# Mutating a minibinder against a DUF1877 family protein

The target is a DUF1877 family protein: MLIQLELTSELDITQLRQYDDQYDNEISVLTDICTELSKNKLNQFKIQAFSNELWPVDIETDLVVLLEQLPVCIREINLGSDSSIDLYEQGISREILLKFNQGNYNCYGKSHDGIWVPSYAENISQTDLLKMLKTFLDHFLSALKNKHSNKYLVQWLSDNT

The starting minibinder: MKKLTKKERKKVLRKAQNRVQRSLSKQLFFYEQMASAAEANGDEDTYVFASAVIEILKAEKKAAKKKFKELFAQ

Backbone model:
């Protein structure tokens, strides 16, 4: 199972638009970040799970969906709880189910629209799964310059610590 | 139709809220860029068009936040 993010340039968060509590939240900011990151074609977002083929995910939309869930997922895995990552956008409609079993996760693919059929289930240790997801998050955060200047990003990150 | 627990319902509604907020935010980003470029180029027709769409998108984002608060309270 592979969930990987490789970013080749930095994004200065202070150059994003002004945000307004009346109509914005952390999803507004994550969406704008991923829109900017998608403009650099050297940036790579990869998922390979339950088959030998890469998932047809994109940075502009599917990365936002993963990021919105990632902090809660990391916390649940750190606690040895069942968790999931649900790429629920129309072009993917696939969920990774994470079932804890004695220090390991039994991982299953689920298709919400029935178009995709997972070839096999996977197993990964709790430690290796945490490392992969924390590395993914660290690669995202490392590409952000001045990220502490945005209260919505700070709030999004704090929901997981 | 299968009934959701209170916890399951909250999780599903949050996905729906995030889906809506993300869609409106992508549109707002696009039209704000259009309005900015139109202003810099003196293109009044495009500026008026984009500015009107921006105002509606902001109102929709605000209304969506209010409606989801009501849905979470049920």
């Amino acid at each position: 199972m592979l969930i990987q993010l490789e970013l080749t340039s930095e994004l200065d968060i202070t150059q994003l638009r002004q945000y307004d509590d009346q109509y914005d939240n952390e999803i507004s900011v994550l969406t704008d970040i991923c829109t900017e990151l998608s403009k650099n074609k050297l940036n790579q977002f990869k998922i390979q799970a339950f088959s030998n083929e890469l998932w047809p995910v994109d940075i502009e939309t599917d990365l936002v969906v993963l990021l919105e869930q990632l902090p809660v997922c990391i916390r649940e895995i750190n606690l040895g709880s069942d968790s999931s990552i649900d790429l629920y956008e129309q072009g993917i409609s696939r969920e990774i189910l994470l079932k804890f079993n004695q220090g390991n996760y039994n991982c299953y693919g689920k298709s919400h629209d029935g178009i995709w059929v997972p070839s096999y289930a996977e197993n990964i240790s709790q430690t290796d799964l945490l490392k992969m997801l924390k590395t993914f998050l660290d690669h995202f955060l490392s590409a952000l310059k001045n990220k502490h200047s945005n209260k919505y990003l700070v709030q999004w990150l704090s929901d997981n610590t | 139709m299968k009934k959701l627990t209170k916890k399951e319902r909250k999780k599903v509604l949050r996905k729906a809220q995030n889906r809506v907020q993300r869609s409106l935010s992508k549109q707002l980003f696009f039209y704000e860029q259009m309005a900015s470029a139109a202003e810099a180029n003196g293109d009044e027709d495009t500026y008026v068009f984009a500015s009107a769409v921006i105002e509606i998108l902001k109102a929709e984002k605000k209304a969506a936040k209010k409606k989801f608060k009501e849905l979470f309270a049920q």

Every structure and outcome here is a computational prediction, untested by experiment.

Step 1. R19E and S25H alter the binder's first helix, where R19 lies against target Y88 and forms a salt bridge with target E89, and S25 touches target T31. Predicted binding is far weaker, so the start remains the running best. The variant cannot be placed reliably on the target. A glutamate would plausibly repel target E89, although the larger histidine may also fit poorly.

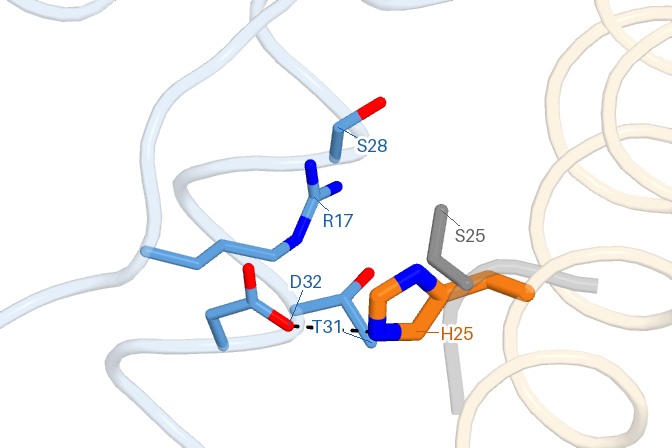
Binder S25H beside target R17, S28, T31 and D32, with the old side chain gray, the new one orange and target residues blue. Each close-up shows one of several predicted models, with close polar atoms joined by dashes; some don't hold up in repeat predictions, and the text doesn't count them.

Step 2. K15R changes a lysine that touches target Y88 and pairs with target D86. K65A, in the second helix, replaces one that rests on target Y23 and hydrogen-bonds to the target backbone at D21 and D24. The pair is predicted to destabilize the complex greatly and is dropped. No trustworthy arrangement emerges. Arginine preserves the charge, so alanine's inability to reach that backbone is the likelier cause.

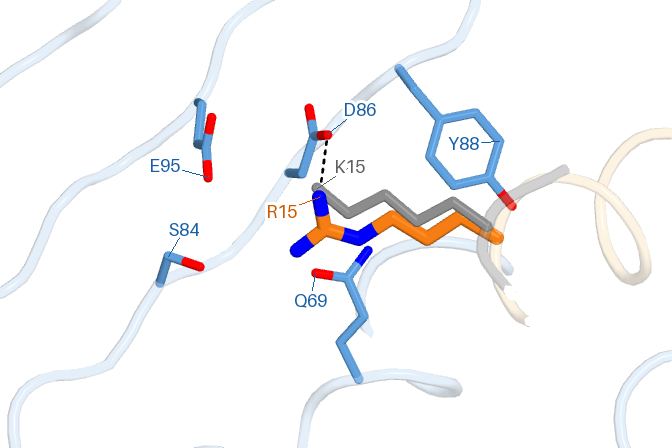
Binder K15R with target Q69, S84, D86, Y88 and E95.

Step 3. K15M replaces the lysine at target D86 and Y88, while S25T adds a methyl group to the serine at target T31. The modelled interaction gets much stronger, and both mutations enter the running best. M15 keeps only the contact with target Y88, T25 reaches target S28 as well as T31, and binder Q21 gains a hydrogen bond to target S28. Threonine may fit this target helix more snugly, though neither mutation is tested alone.

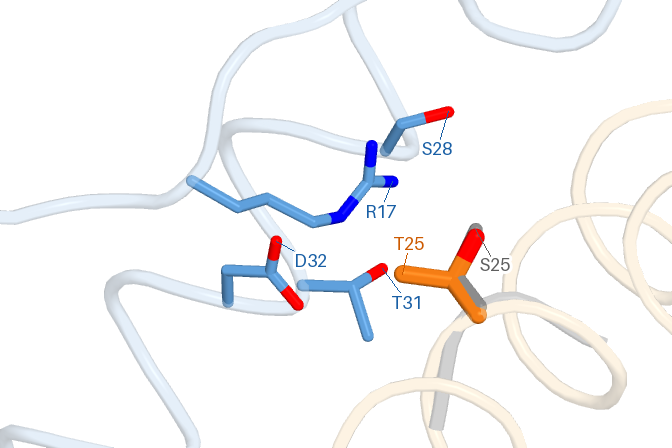
Binder S25T with target R17, S28, T31 and D32.

Step 4. K26Q changes a lysine that touches target T31 and E60 and hydrogen-bonds to target T61; K58W changes one lying against target Y23. The combination is computed to be highly unfavorable and is set aside. Its placement is too uncertain to read contacts from. Losing positive charge near an acidic surface could be responsible, as could the bulk of tryptophan.

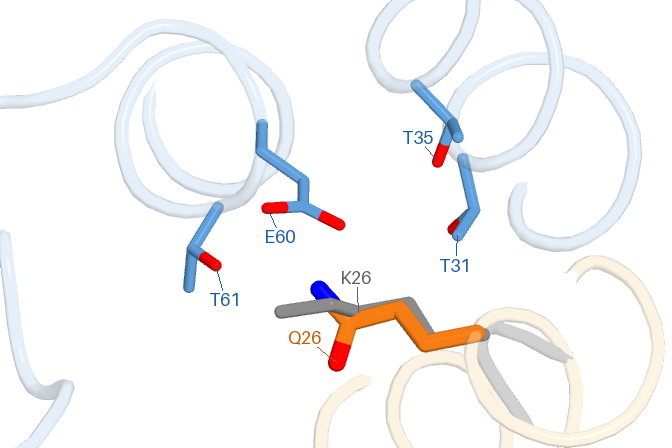
Binder K26Q, overlaid on the earlier design's pose, with target T31, T35, E60 and T61.

Step 5. L28A and E32K alter binder residues that only graze target R17. Predicted binding is much weaker, and neither is kept. A28 has no lasting contact and K32 still grazes that arginine, while hydrogen bonds from binder N18 to target E68 and binder K61 to target S28 disappear. Repulsion between the new lysine and target R17 may shift the binder, but such faint local contacts hardly explain so large an effect.

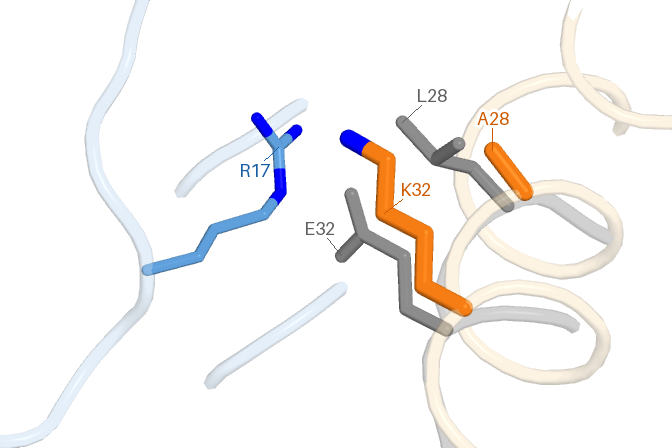
Binder E32K and L28A with target R17.

Step 6. M15V shortens the side chain on target Y88, and K65Y replaces the lysine at the target's D21 to D24 loop. The modelled interaction gets far weaker, leaving the running best unchanged. There is no dependable bound structure. As in step 2, the loop loses the amino group that bonds to its backbone, a plausible shared cause; valine is also less suited to helices than methionine.

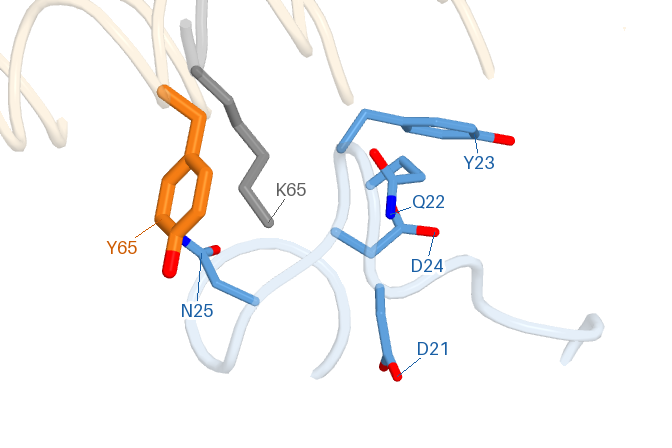
Binder K65Y with target D21, Q22, Y23, D24 and N25.

Step 7. M15K returns lysine to the position touching target Y88, and K62R changes a lysine hydrogen-bonded to target Q22. Together they are predicted to stabilize the complex, and the running best now differs from the start by S25T and K62R. K15 recovers its salt bridge with target D86, and R62 lies against target Q22 and Y23. Either could help, and the result hints that threonine drove the gain in step 3.

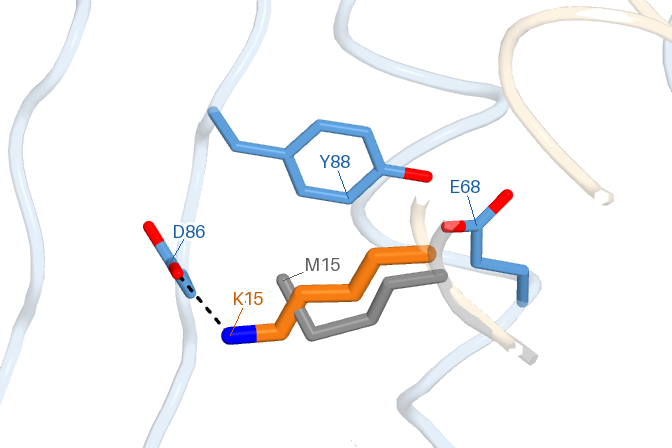
Binder M15K with target E68, D86 and Y88.

Step 8. T25S trims the threonine on target S28 and T31, while F29L replaces a ring spanning target D32, T35, E36 and K39. Predicted binding is weaker, so both are discarded. S25 retains only target T31, and L29 only target D32 and T35. The smaller side chains probably cover too little of the target helix, despite hydrogen bonds gained elsewhere.

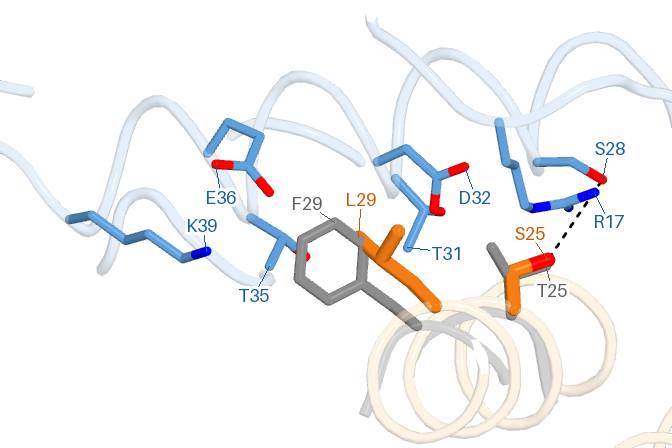
Binder F29L and T25S with target S28, T31, D32, T35, E36 and K39.

Step 9. R22Q replaces an arginine that touches target T31 and V64 and forms salt bridges with target E68 and E89. K65H replaces the lysine bonded to the target backbone at D21 and D24. This step is computed to be strongly unfavorable, and the running best stands. The binder finds no convincing position, perhaps because glutamine lacks the charge to pair with glutamates and histidine lacks lysine's reach.

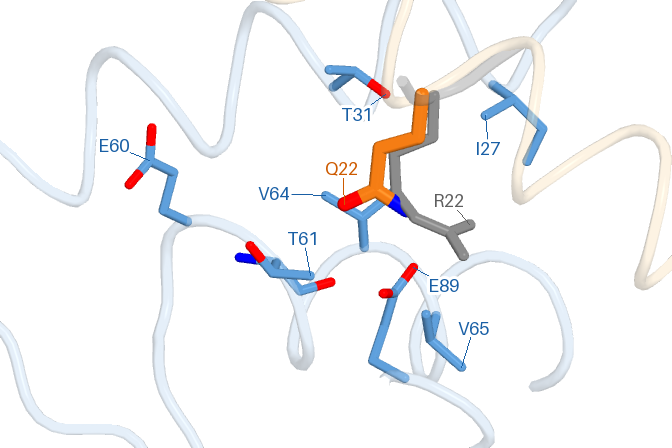
Binder R22Q with target I27, T31, V64, V65 and E89.

Step 10. F29Y adds a hydroxyl to the ring on target D32, T35, E36 and K39, and N41D changes a residue with no persistent target contact. The modelled interaction gets stronger, and both are carried forward. Y29 leaves target D32 but hydrogen-bonds to target E36 and K39, while D41 stays unengaged. Tyrosine seems to suit this polar patch by combining a broad ring with a bonding tip, though an indirect contribution from D41 is possible.

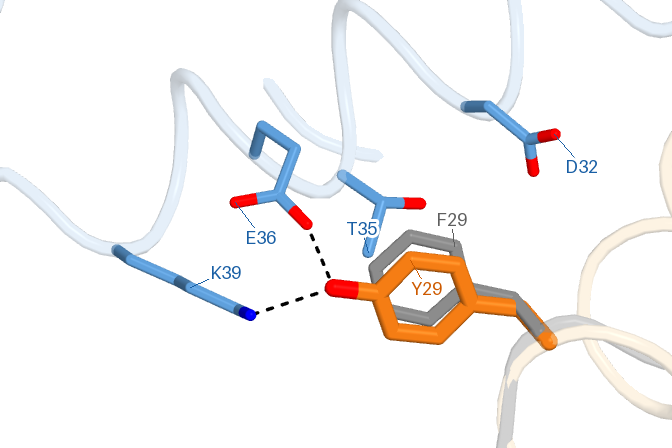
Binder F29Y with target D32, T35, E36 and K39.

Step 11. R14Q alters a residue without a regular target partner. K61M replaces a lysine that touches target Y23, pairs with target D24 and hydrogen-bonds to target S28, but sits near the like charge of target R17. Predicted binding is about the same, and neither is adopted. Q14 remains free, and M61 touches only target Y23. Relief from repulsion may offset the lost polar bonds.

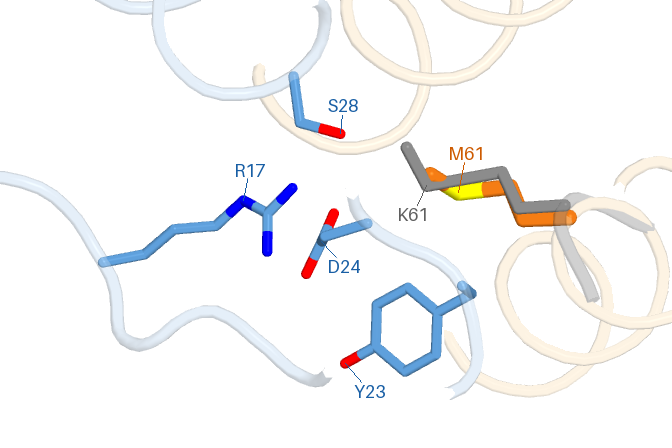
Binder K61M with target R17, Y23, D24 and S28.

Step 12. K15N and R22Y replace the lysine paired with target D86 and the arginine paired with target E68 and E89. They are predicted to destabilize the complex severely and are rejected. N15 loses contact, while Y22 lies against target I27, V64, V65 and Y88 and hydrogen-bonds to target E89. Binder R19 also loses its salt bridge. The added nonpolar contact apparently cannot replace the charge pairing.

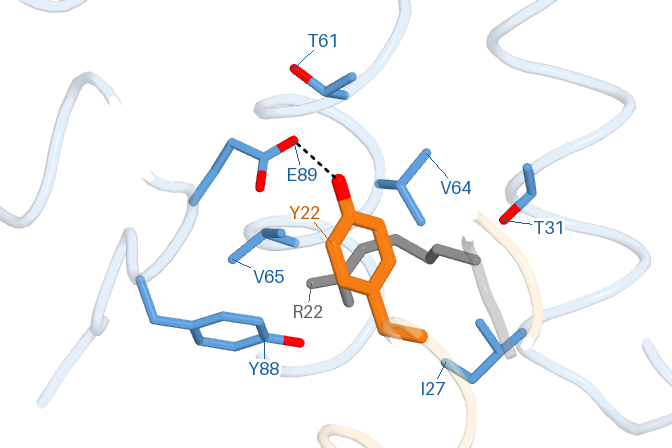
Binder R22Y with target I27, V64, V65, Y88 and E89.

Step 13. R14W changes an arginine with no settled contact, and R62F changes the one on target Q22 and Y23. The modelled interaction is essentially unchanged, so the running best stays. W14 now touches target E68 and Q69, while F62 keeps only target Q22. A gain and a loss may cancel, or neither position may matter much.

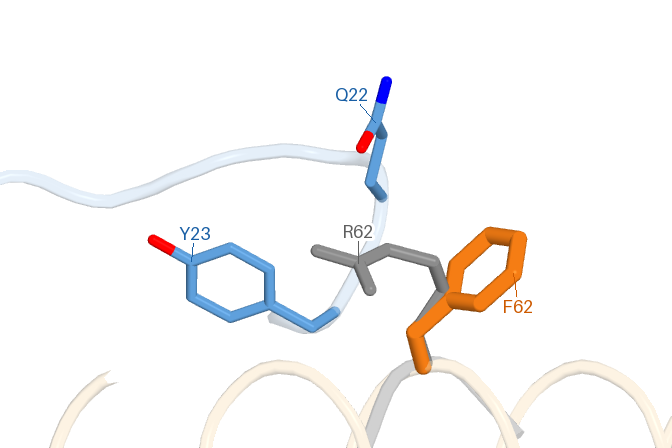
Binder R62F with target Q22 and Y23.

Step 14. R22L replaces the arginine bridging target E68 and E89, and Y29H the tyrosine bonded to target E36 and K39. Predicted binding is far weaker, and both are dropped. L22 touches target I27, V64 and E89 without salt bridges, H29 shifts to target T31 and D32, and binder Q21 loses its hydrogen bonds. Every replacement tried for R22 removes its charge, which suggests a common cause, although each comes with another mutation.

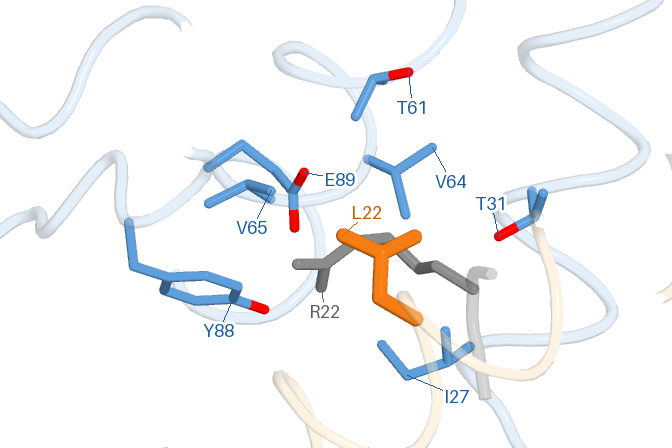
Binder R22L with target I27, V64, V65, Y88 and E89.

Step 15. R19K changes the arginine that pairs with target E89 and bonds to the backbone of target Y88. K61M again replaces the lysine at target Y23, D24 and S28. The pair is computed to be roughly neutral and is not retained. K19 preserves the salt bridge, and M61 rests on target Y23. Set beside step 1, this suggests that binder position 19 needs positive charge more than arginine's particular shape.

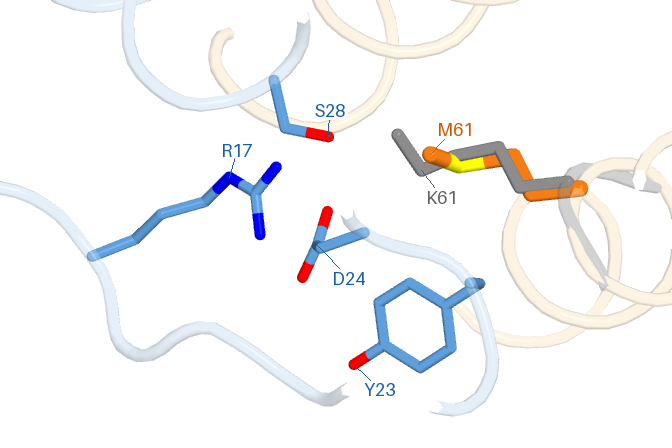
Binder K61M among target R17, Y23, D24 and S28.

Step 16. K26R changes the lysine at target T31, E60 and T61, while R62A truncates the arginine on target Q22 and Y23. Predicted binding hardly moves, and the running best holds. R26 touches only target T61, whereas A62 still meets target Q22 and Y23. A long side chain seems dispensable at binder position 62, which points toward the restored K15 as the source of step 7's gain.

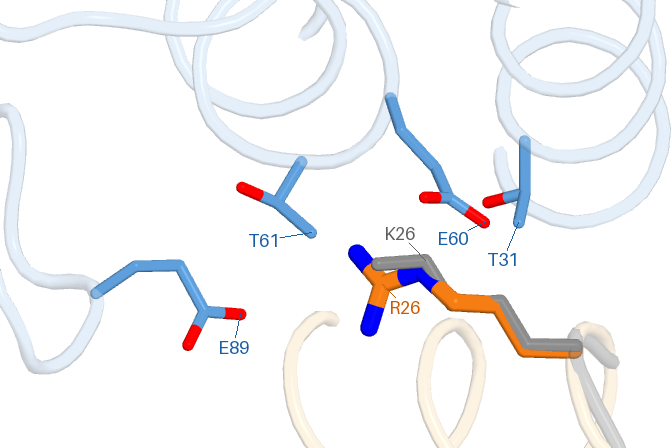
Binder K26R with target T31, E60, T61 and E89.

Step 17. E60Q neutralizes a binder glutamate that has no stable target contact, and K61M replaces its neighbor at target Y23, D24 and S28. The complex is predicted to be about as stable as before, and neither mutation is kept. Q60 stays unengaged and M61 touches target Y23. The same outcome with different accompanying mutations suggests that K61's polar bonds bring little net benefit.

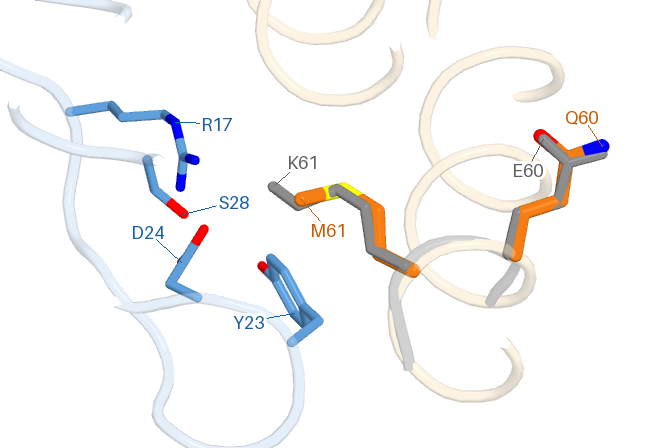
Binder K61M and E60Q with target R17, Y23, D24 and S28.

Step 18. Q21F replaces a glutamine that touches target N25 and I27 and hydrogen-bonds to target S28 and the backbone of target Y23. K65H replaces the lysine bonded to the same loop. The modelled interaction gets much weaker, and the variant is discarded. F21 contacts only target N25, and H65 merely brushes target D21, Q22 and D24. Losing hydrogen bonds to this loop from both binder helices is the likely reason.

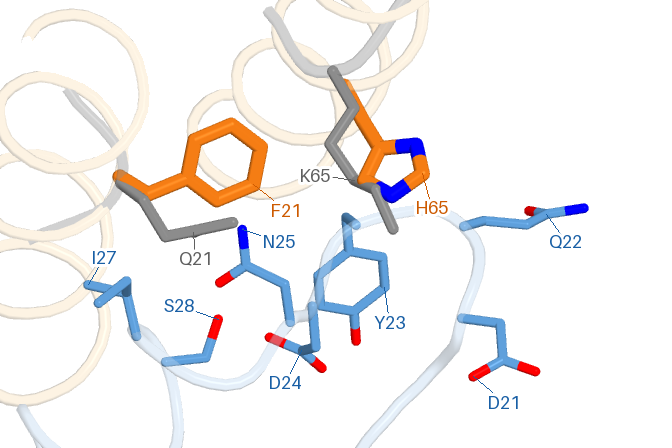
Binder Q21F and K65H with target D21 through N25, I27 and S28.

The overall best is the design from step 10, which carries S25T, F29Y, N41D and K62R and has far stronger predicted binding than the start: MKKLTKKERKKVLRKAQNRVQRSLTKQLYFYEQMASAAEADGDEDTYVFASAVIEILKAEKRAAKKKFKELFAQ

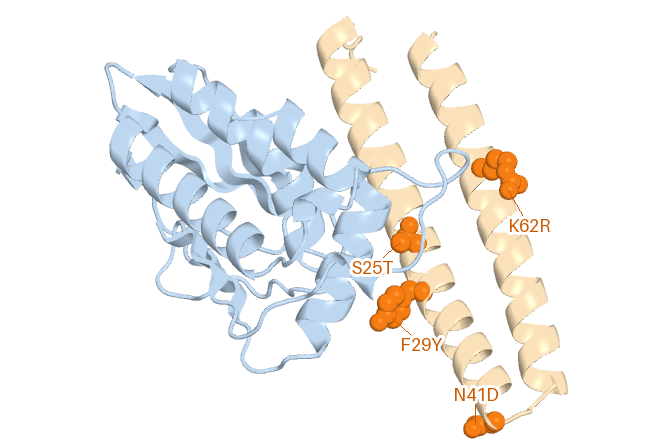
The whole final complex, with the target pale blue, the binder pale orange and side chains that differ from the start as orange spheres.

Against this target, the predictions favor positive charges on the binder's first helix facing the target's acidic residues: lysine at 15 for target D86, arginine or lysine at 19 for target E89, and arginine at 22 for target E68 and E89. Position 15 also tolerates methionine, and position 26 accepts lysine or arginine. Along the target helix from S28 to K39, they favor threonine at binder position 25 and tyrosine at 29, which combine packing with polar character. At the target's D21 to N25 loop, they favor binder Q21 and K65, flexible donors that can reach its backbone.

Binder positions 14, 60, 61 and 62 appear permissive. The changes to avoid are reversing the charge at 19 or 32, removing it at 22, shrinking 25 and 29, putting a nonpolar ring at 21, combining K26Q with K58W, and replacing K65. Because the mutations come in pairs, these preferences are inferences, best supported where several steps agree, as they do for binder R22 and K65.